# Design review: a minibinder against a Kaistia phage tail assembly protein

Target sequence: MSLGKKTKLPKKPTPPVAAFTDTRRPGVAAAEPNHRPVRLLELTVEERDELEPQQALVIDAVGRECFRGLTIAESLEFLTLRRLGLDNDDLNFLKLIQLGDLHEAAQKRFHAS

Starting binder, 63 residues: SELERIVREVRELKRAFRPALERWLRENGLSEKAEFDFIEKHPEVLEKYRKLLRRYLEWKRRN

Here is the predicted structure of the unmutated complex.
């Protein structure tokens, strides 16, 4: 369960805390300009602590958290493959390398700008 | 078949680098999730996997 903020009335329909509270500002807490909920990747605390400082996570146009440079489907697959590590079968391991390359290319472009 | 050769070569590479990976994980207090970091920090390993990836992608295009 996760919550945005509790100072909101029904104008803010839900109080989630997705480990990473969406937005909070006292003056704006009554309503957010964002009309779509954000759906975060289900990362462990360790994973999020590793990825967020690198700015490796982005929100796509429909409010879904993804690895930078990857679609949501690719992000979910990448997360699964990273967690399996050496238990990946051989072709899945090549897929891990492929998705990693796409993500790192986007990271390099982002950090070079 | 080409696919079977690619799969065998991936398996052989994983086996060849596994002792170095396991040593690196132990020395750095890292979990198996850090395998990708190992690969990124060792360009010679990454490039060997990329060559196999390119062969696999080419095979997929034809099949």

The site on this phage tail assembly protein centred on a helix presenting the hydrophobic residues Leu91, Phe93, Leu94, Leu96 and Ile97, with Leu86 in the preceding loop. The target's acidic Glu50, Asp90, Asp101 and Glu104 bordered that surface. In the starting complex, binder helix 1 lay along target Leu86 and Asp90, helix 2 crossed Phe93 and Leu96, and helix 3 reached Leu94 and Asp101.

All structures and binding effects described here were computed, and none was measured in an experiment. Each step mutated the parent sequence, meaning the best binder up to that point, and only improvements were carried forward.

## Helices 1 and 2 against the central target helix

Step 1 introduced K14F, after which the binder was predicted to bind far less tightly. Binder Lys14 had formed a salt bridge with target Asp90, hydrogen-bonded to the Asn88 backbone and rested against Phe93. Phenylalanine can make neither polar interaction, which probably explained the loss, although the mutant could not be placed reliably on the target.

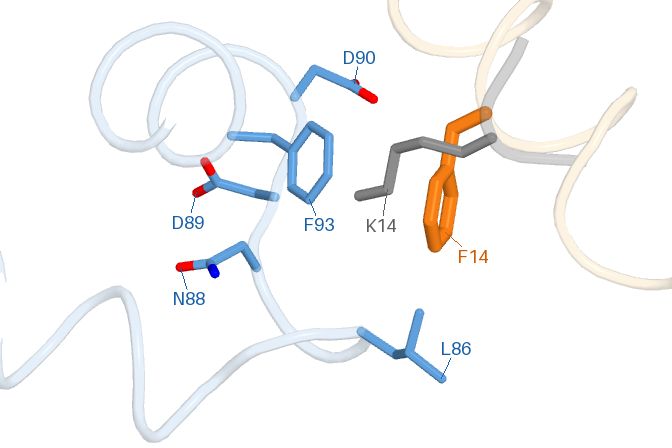
K14F beside target Asn88, Asp90 and Phe93, with the old side chain in gray, the new one in orange and target residues in blue. Each close-up shows one of several predicted models, with close polar atoms joined by dashes; the text follows the consensus of the predictions, so the two can differ.

In step 2, incorporating F36Q sharply reduced predicted affinity. Phe36, on binder helix 2, had covered target Leu96 and Gly100, and with glutamine there was no dependable model of the complex. A polar amide was presumably a poor cover for a leucine and the bare helix surface at a glycine.

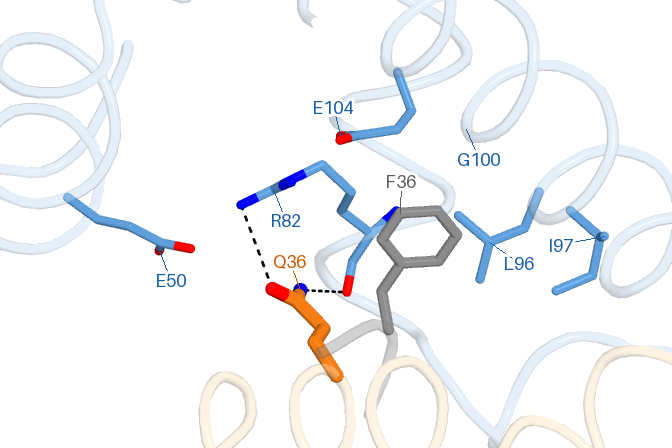
F36Q with target Arg82, Leu96, Ile97 and Gly100.

The binder bearing R23E, in step 3, was modelled to engage the target about as tightly as the parent sequence. Neither side chain at this helix 1 position kept a lasting contact with the target. Elsewhere, binder Glu35 lost its hold on target Phe93 and the Leu86 backbone. One unfavorable acid pairing, binder Asp37 near target Glu50, gave way to another, binder Glu32 near target Glu47. The mutation was not kept.

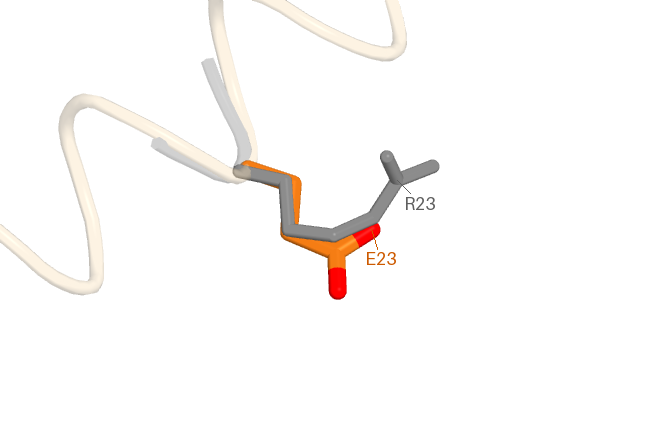
R23E, with no target residue near enough to be drawn.

Step 4 made V10N, and the prediction was that it greatly weakened binding. Val10, on binder helix 1, had sat against target Asp90 and Leu94. Asparagine is similar in size but polar, so the likely cost was burying an amide beside a leucine. The mutant had no trustworthy placement in which to check this.

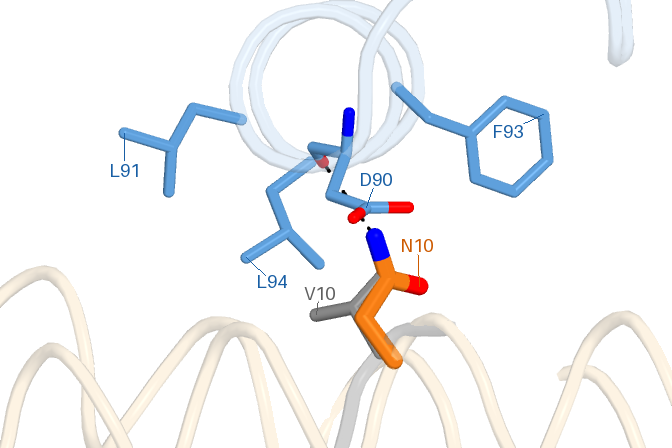
V10N among target Asp90, Leu91, Phe93 and Leu94.

For F36Y, in step 5, computed binding was higher. Binder Tyr36 kept the contacts with target Leu96 and Gly100 and also reached Phe78 and Arg82. Unlike glutamine, tyrosine preserved the hydrophobic ring, and its hydroxyl plausibly suited the more polar surroundings of the arginine. The F36Y variant became the parent sequence.

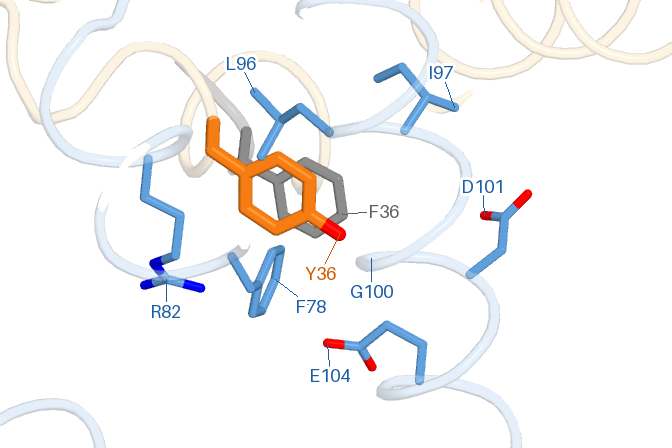
F36Y with target Phe78, Arg82, Leu96 and Gly100.

## The acidic rim at target Glu46 and Glu50

Following A34F in step 6, the binder was expected to bind more tightly. Ala34, in the binder loop before helix 2, had made no persistent contact, whereas phenylalanine lay against target Glu46 and Glu50. The ring probably used the methylene groups that glutamates carry below their charged tips. Binder Ser31 also gained a hydrogen bond to target Glu46 and binder Glu40 met target Glu104, while binder Glu35 left target Gly85. A34F joined F36Y in the parent sequence.

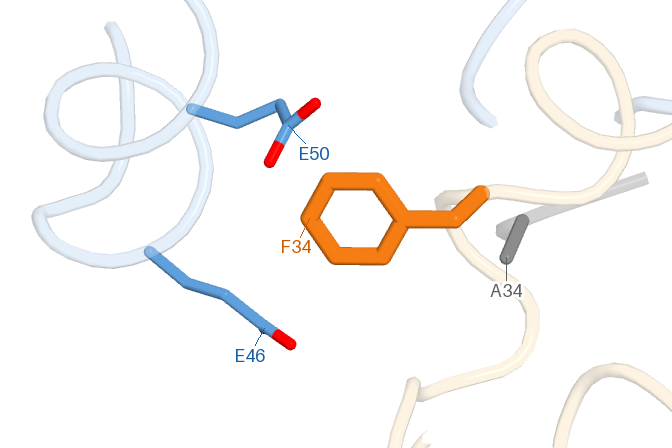
A34F next to target Glu46 and Glu50.

Incorporating F34S in step 7 reduced predicted affinity. Serine did not maintain the contacts with target Glu46 and Glu50, and the hydrogen bond from binder Ser31 disappeared too. This reversal suggested that the ring both supplied contact surface and helped position the loop.

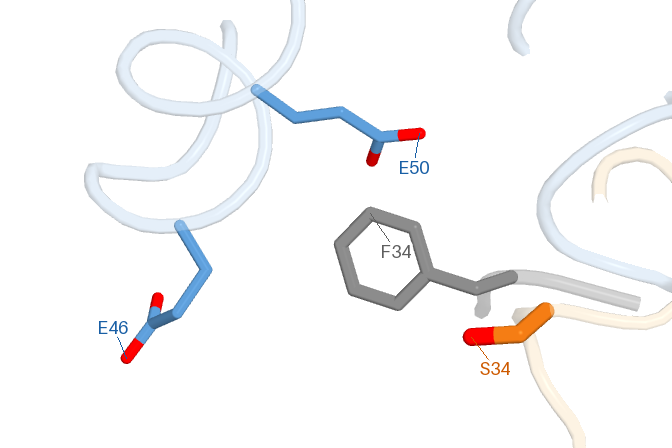
F34S with target Glu46 and Glu50.

In step 8, the binder carrying D37W was predicted to hold the target about as tightly as the parent sequence. Asp37, on binder helix 2, had formed a salt bridge with target Arg82 while sitting near the like-charged Glu50. Tryptophan leaned on both and on target Leu51, but binder Ser31, Tyr36 and Ile39 lost their respective contacts with target Glu46, Gly100 and Ile97. Gains and losses apparently cancelled, and Asp37 stayed.

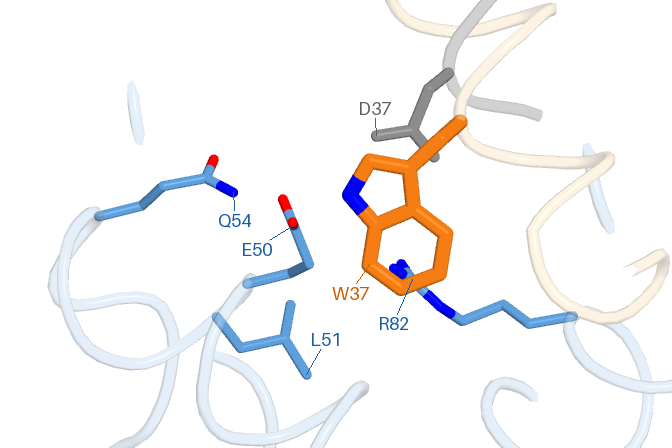
D37W near target Glu50, Leu51, Gln54 and Arg82.

## Helix 3, the binder loop and the face around target Ile97

Step 9 made L53R, which was computed to weaken binding severely. Leu53, on binder helix 3, had nestled among target Leu94, Ile97 and Gln98. Arginine kept only Gln98 of these and formed a salt bridge with target Asp101. The new ion pair seemed a poor exchange for the hydrophobic packing.

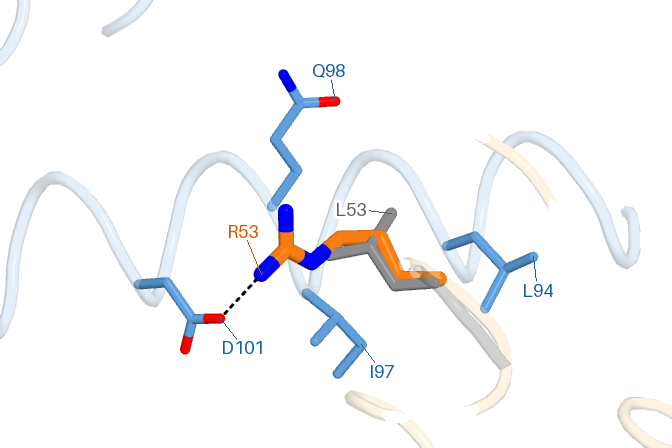
L53R with target Leu94, Ile97, Gln98 and Asp101.

For F34N, in step 10, modelled binding was lower. Like serine, asparagine in the binder loop lost touch with target Glu46 and Glu50, and binder Ser31 again lost its hydrogen bond. A short polar side chain apparently could not replace a broad ring, even against polar partners.

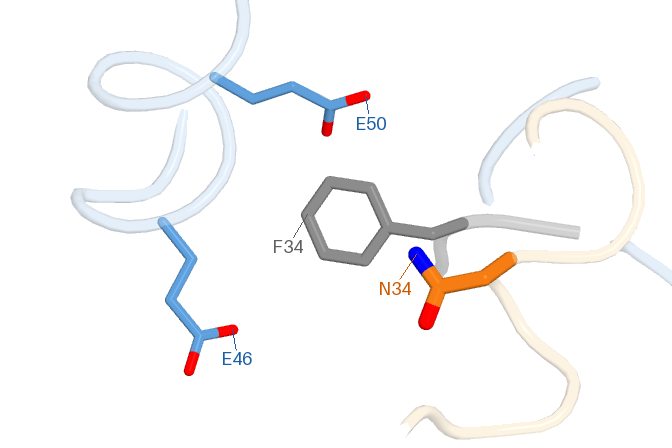
F34N beside target Glu46 and Glu50.

Following R50V and Y56E together in step 11, the binder was predicted to bind far less tightly. On helix 3, binder Arg50 had formed a salt bridge with target Asp101, and binder Tyr56 had covered target Leu91 and Leu94. The double mutant found no reliable binding position. Removing the ion pair or putting a charge beside the leucines could each have hurt, and their effects could not be separated.

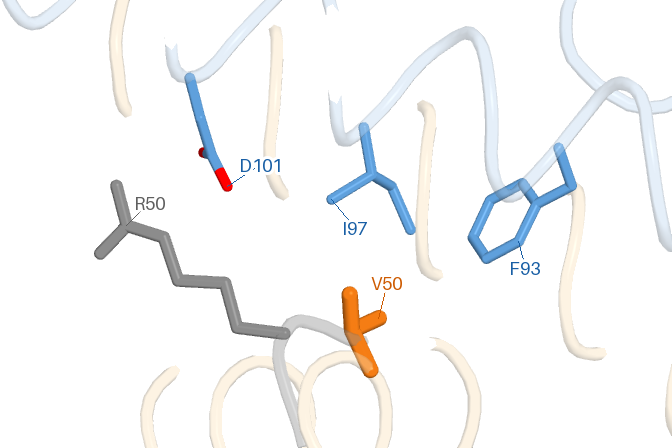
R50V with target Phe93, Ile97 and Asp101.

In step 12, incorporating K33D and F34R into the binder loop greatly reduced computed affinity. Lys33 had only grazed target Thr44, Glu46, Glu47 and Arg82, while Asp33 touched target Arg83. Arg34 traded the ring's packing for a salt bridge with target Glu50. Binder Glu32 reached target Leu86, and binder Ser31 lost its hydrogen bond. The missing ring, the extra acid near an acidic rim, or both may have been responsible.

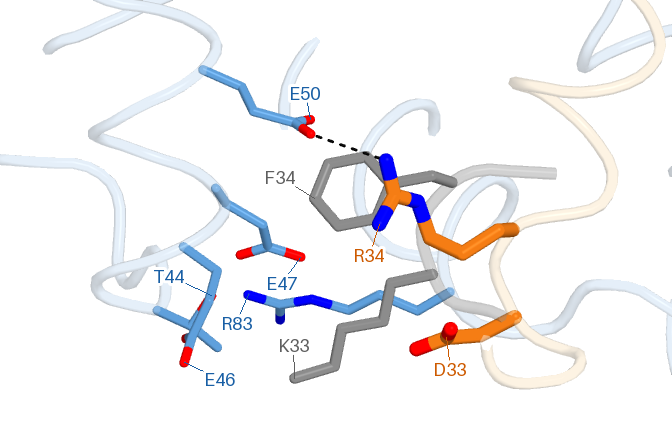
K33D and F34R near target Glu46, Glu47, Glu50 and Arg83.

The binder bearing Y49Q, in step 13, was modelled to engage the target less tightly than the parent sequence. Glutamine on helix 3 still touched target Phe93 and Ile97, as tyrosine had. Binder Ile39 lost target Ile97, while binder Phe17 gained target Leu86. These contacts did not clearly explain the drop, though an amide probably matched this hydrophobic patch less well than a ring.

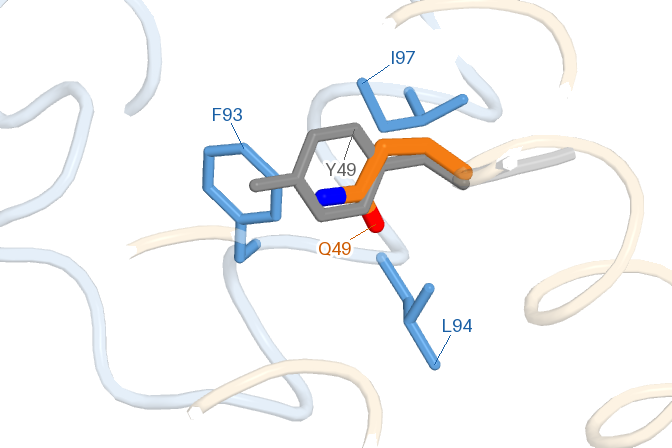
Y49Q with target Phe93, Leu94 and Ile97.

Step 14 combined F34A and I39K, and the prediction was much weaker binding. Binder Ala34 gave up target Glu46 and Glu50. On binder helix 2, Ile39 had rested on target Phe93 and Ile97, whereas Lys39 paired with target Glu104. The whole binder shifted, its Tyr36 leaving target Phe78 and Arg82 for Glu104 and its Ser31 leaving target Glu46 for Glu50. Both mutations removed hydrophobic packing, so neither could be blamed alone.

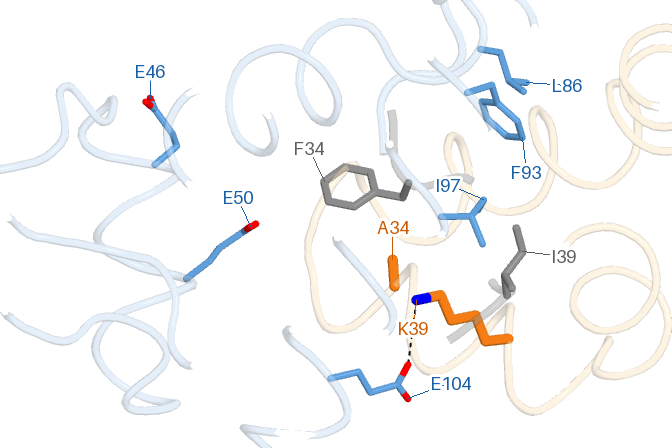
I39K and F34A with target Glu46, Glu50, Phe93, Ile97 and Glu104.

## Around target Leu86 and Phe93

For E35K, in step 15, predicted binding was far lower. Glu35, at the start of binder helix 2, had hydrogen-bonded to the backbone of target Leu86. Lysine instead touched target Gly85 and formed a salt bridge with Asp87, while binder Tyr36 lost target Gly100. The same hydrogen bond had vanished harmlessly in step 3, so a poor fit of the lysine itself seemed the likelier cause.

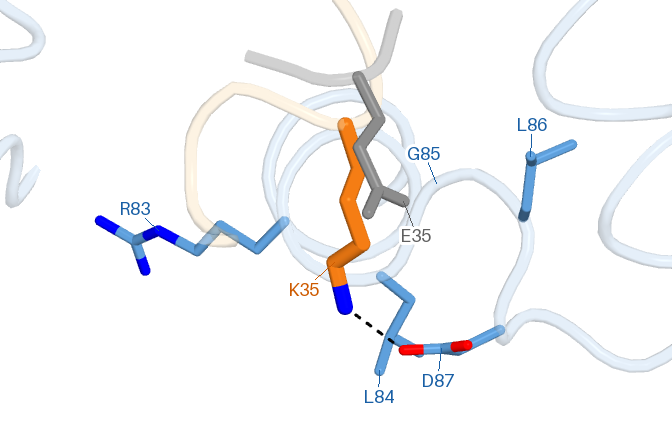
E35K beside target Gly85, Leu86 and Asp87.

Following L21F in step 16, the binder was expected to bind less tightly. Both side chains at this helix 1 position lay against target Leu86. Binder Glu35 gained contact with target Gly85, and binder Lys41 formed a salt bridge with target Glu50. The contacts did not account for the loss; the rigid ring may simply have fitted less well.

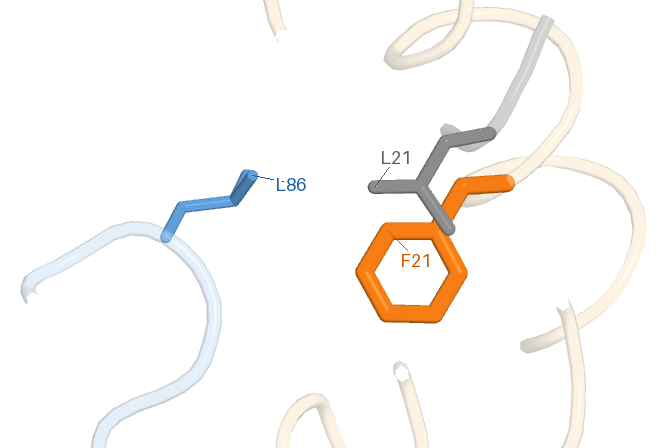
L21F with target Leu86.

Incorporating Y36I in step 17 left computed affinity about unchanged. Binder Tyr36 had spanned target Phe78, Arg82, Leu96 and Gly100, but isoleucine met Phe93 instead as the binder moved. Binder Ser31 and Phe34 released the acidic rim, while binder Leu3 and Ile39 picked up target Leu91 and Leu86, respectively. This different hydrophobic arrangement apparently compensated. The parent sequence retained Tyr36.

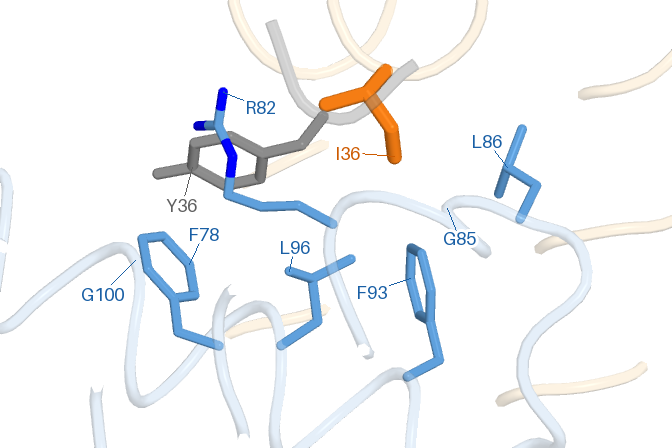
Y36I among target Phe78, Arg82, Phe93, Leu96 and Gly100.

Step 18 paired E35S with Y49F, which together were predicted to leave binding much as it was. Binder Ser35 only brushed target Gly85 and Leu86, without the glutamate's backbone hydrogen bond, and binder Phe49 kept the tyrosine's contacts with target Phe93 and Ile97. Binder Glu32 approached the like-charged target Asp87, and binder Ile39 lost target Ile97. The mutations may have been individually neutral or may have offset each other. The parent sequence was unchanged.

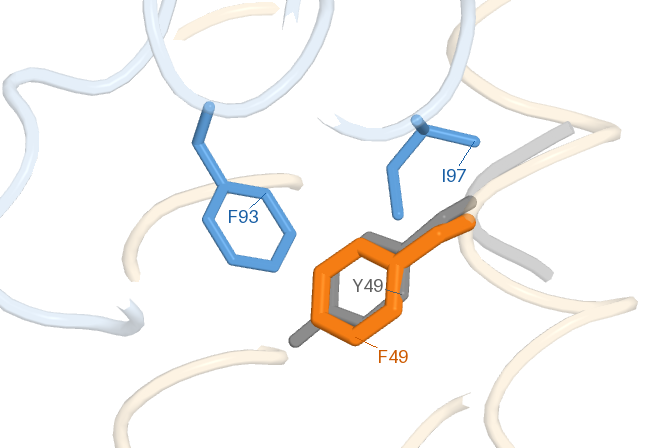
Y49F with target Phe93 and Ile97.

For F17V with Y49F, in step 19, modelled binding was higher. On binder helix 1, Phe17 had made no stable target contact, and Val17 only skimmed target Leu86. Binder Phe49 again lay on target Phe93 and Ile97, while binder Ile39 lost Ile97. The contacts offered little explanation. Less bulk at position 17 or the missing hydroxyl at 49 may have eased packing, but neither was tested alone. Both were kept.

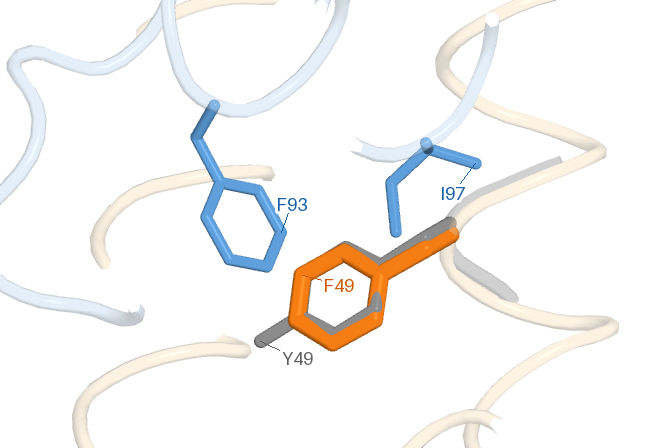
Y49F shown against target Phe93 and Ile97.

## The whole interface

The best design carried F17V, A34F, F36Y and Y49F. It had a confidently modelled interface and was predicted to bind far better than the starting binder.

Final sequence: SELERIVREVRELKRAVRPALERWLRENGLSEKFEYDFIEKHPEVLEKFRKLLRRYLEWKRRN

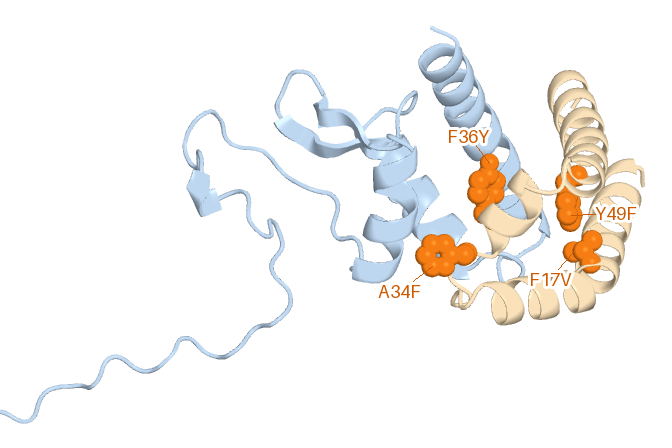
The final complex, with the target in pale blue, the binder in pale orange and side chains that differ from the start as orange spheres.

The predictions favored hydrophobic cover for the central target helix: binder Val10 and Leu53 against target Leu94, and an aromatic ring at binder position 49 against target Phe93 and Ile97. Binder position 36 also needed hydrophobic bulk, with tyrosine ahead of phenylalanine and isoleucine comparable to tyrosine in a shifted arrangement. Binder Ile39, Arg50 and Tyr56 looked worth keeping, though each was changed only in a double mutant.

At the edges, the predictions favored binder Lys14 for target Asp90 and the neighboring backbone, binder Leu21 beside target Leu86, and binder Phe34 across target Glu46 and Glu50. They disfavored amides at binder positions 10, 36 and 49, small polar residues at 34, phenylalanine at 14 or 21, and lysine at 35. Despite the site's many acids, every variant that traded hydrophobic packing for a new salt bridge was predicted to bind far less tightly.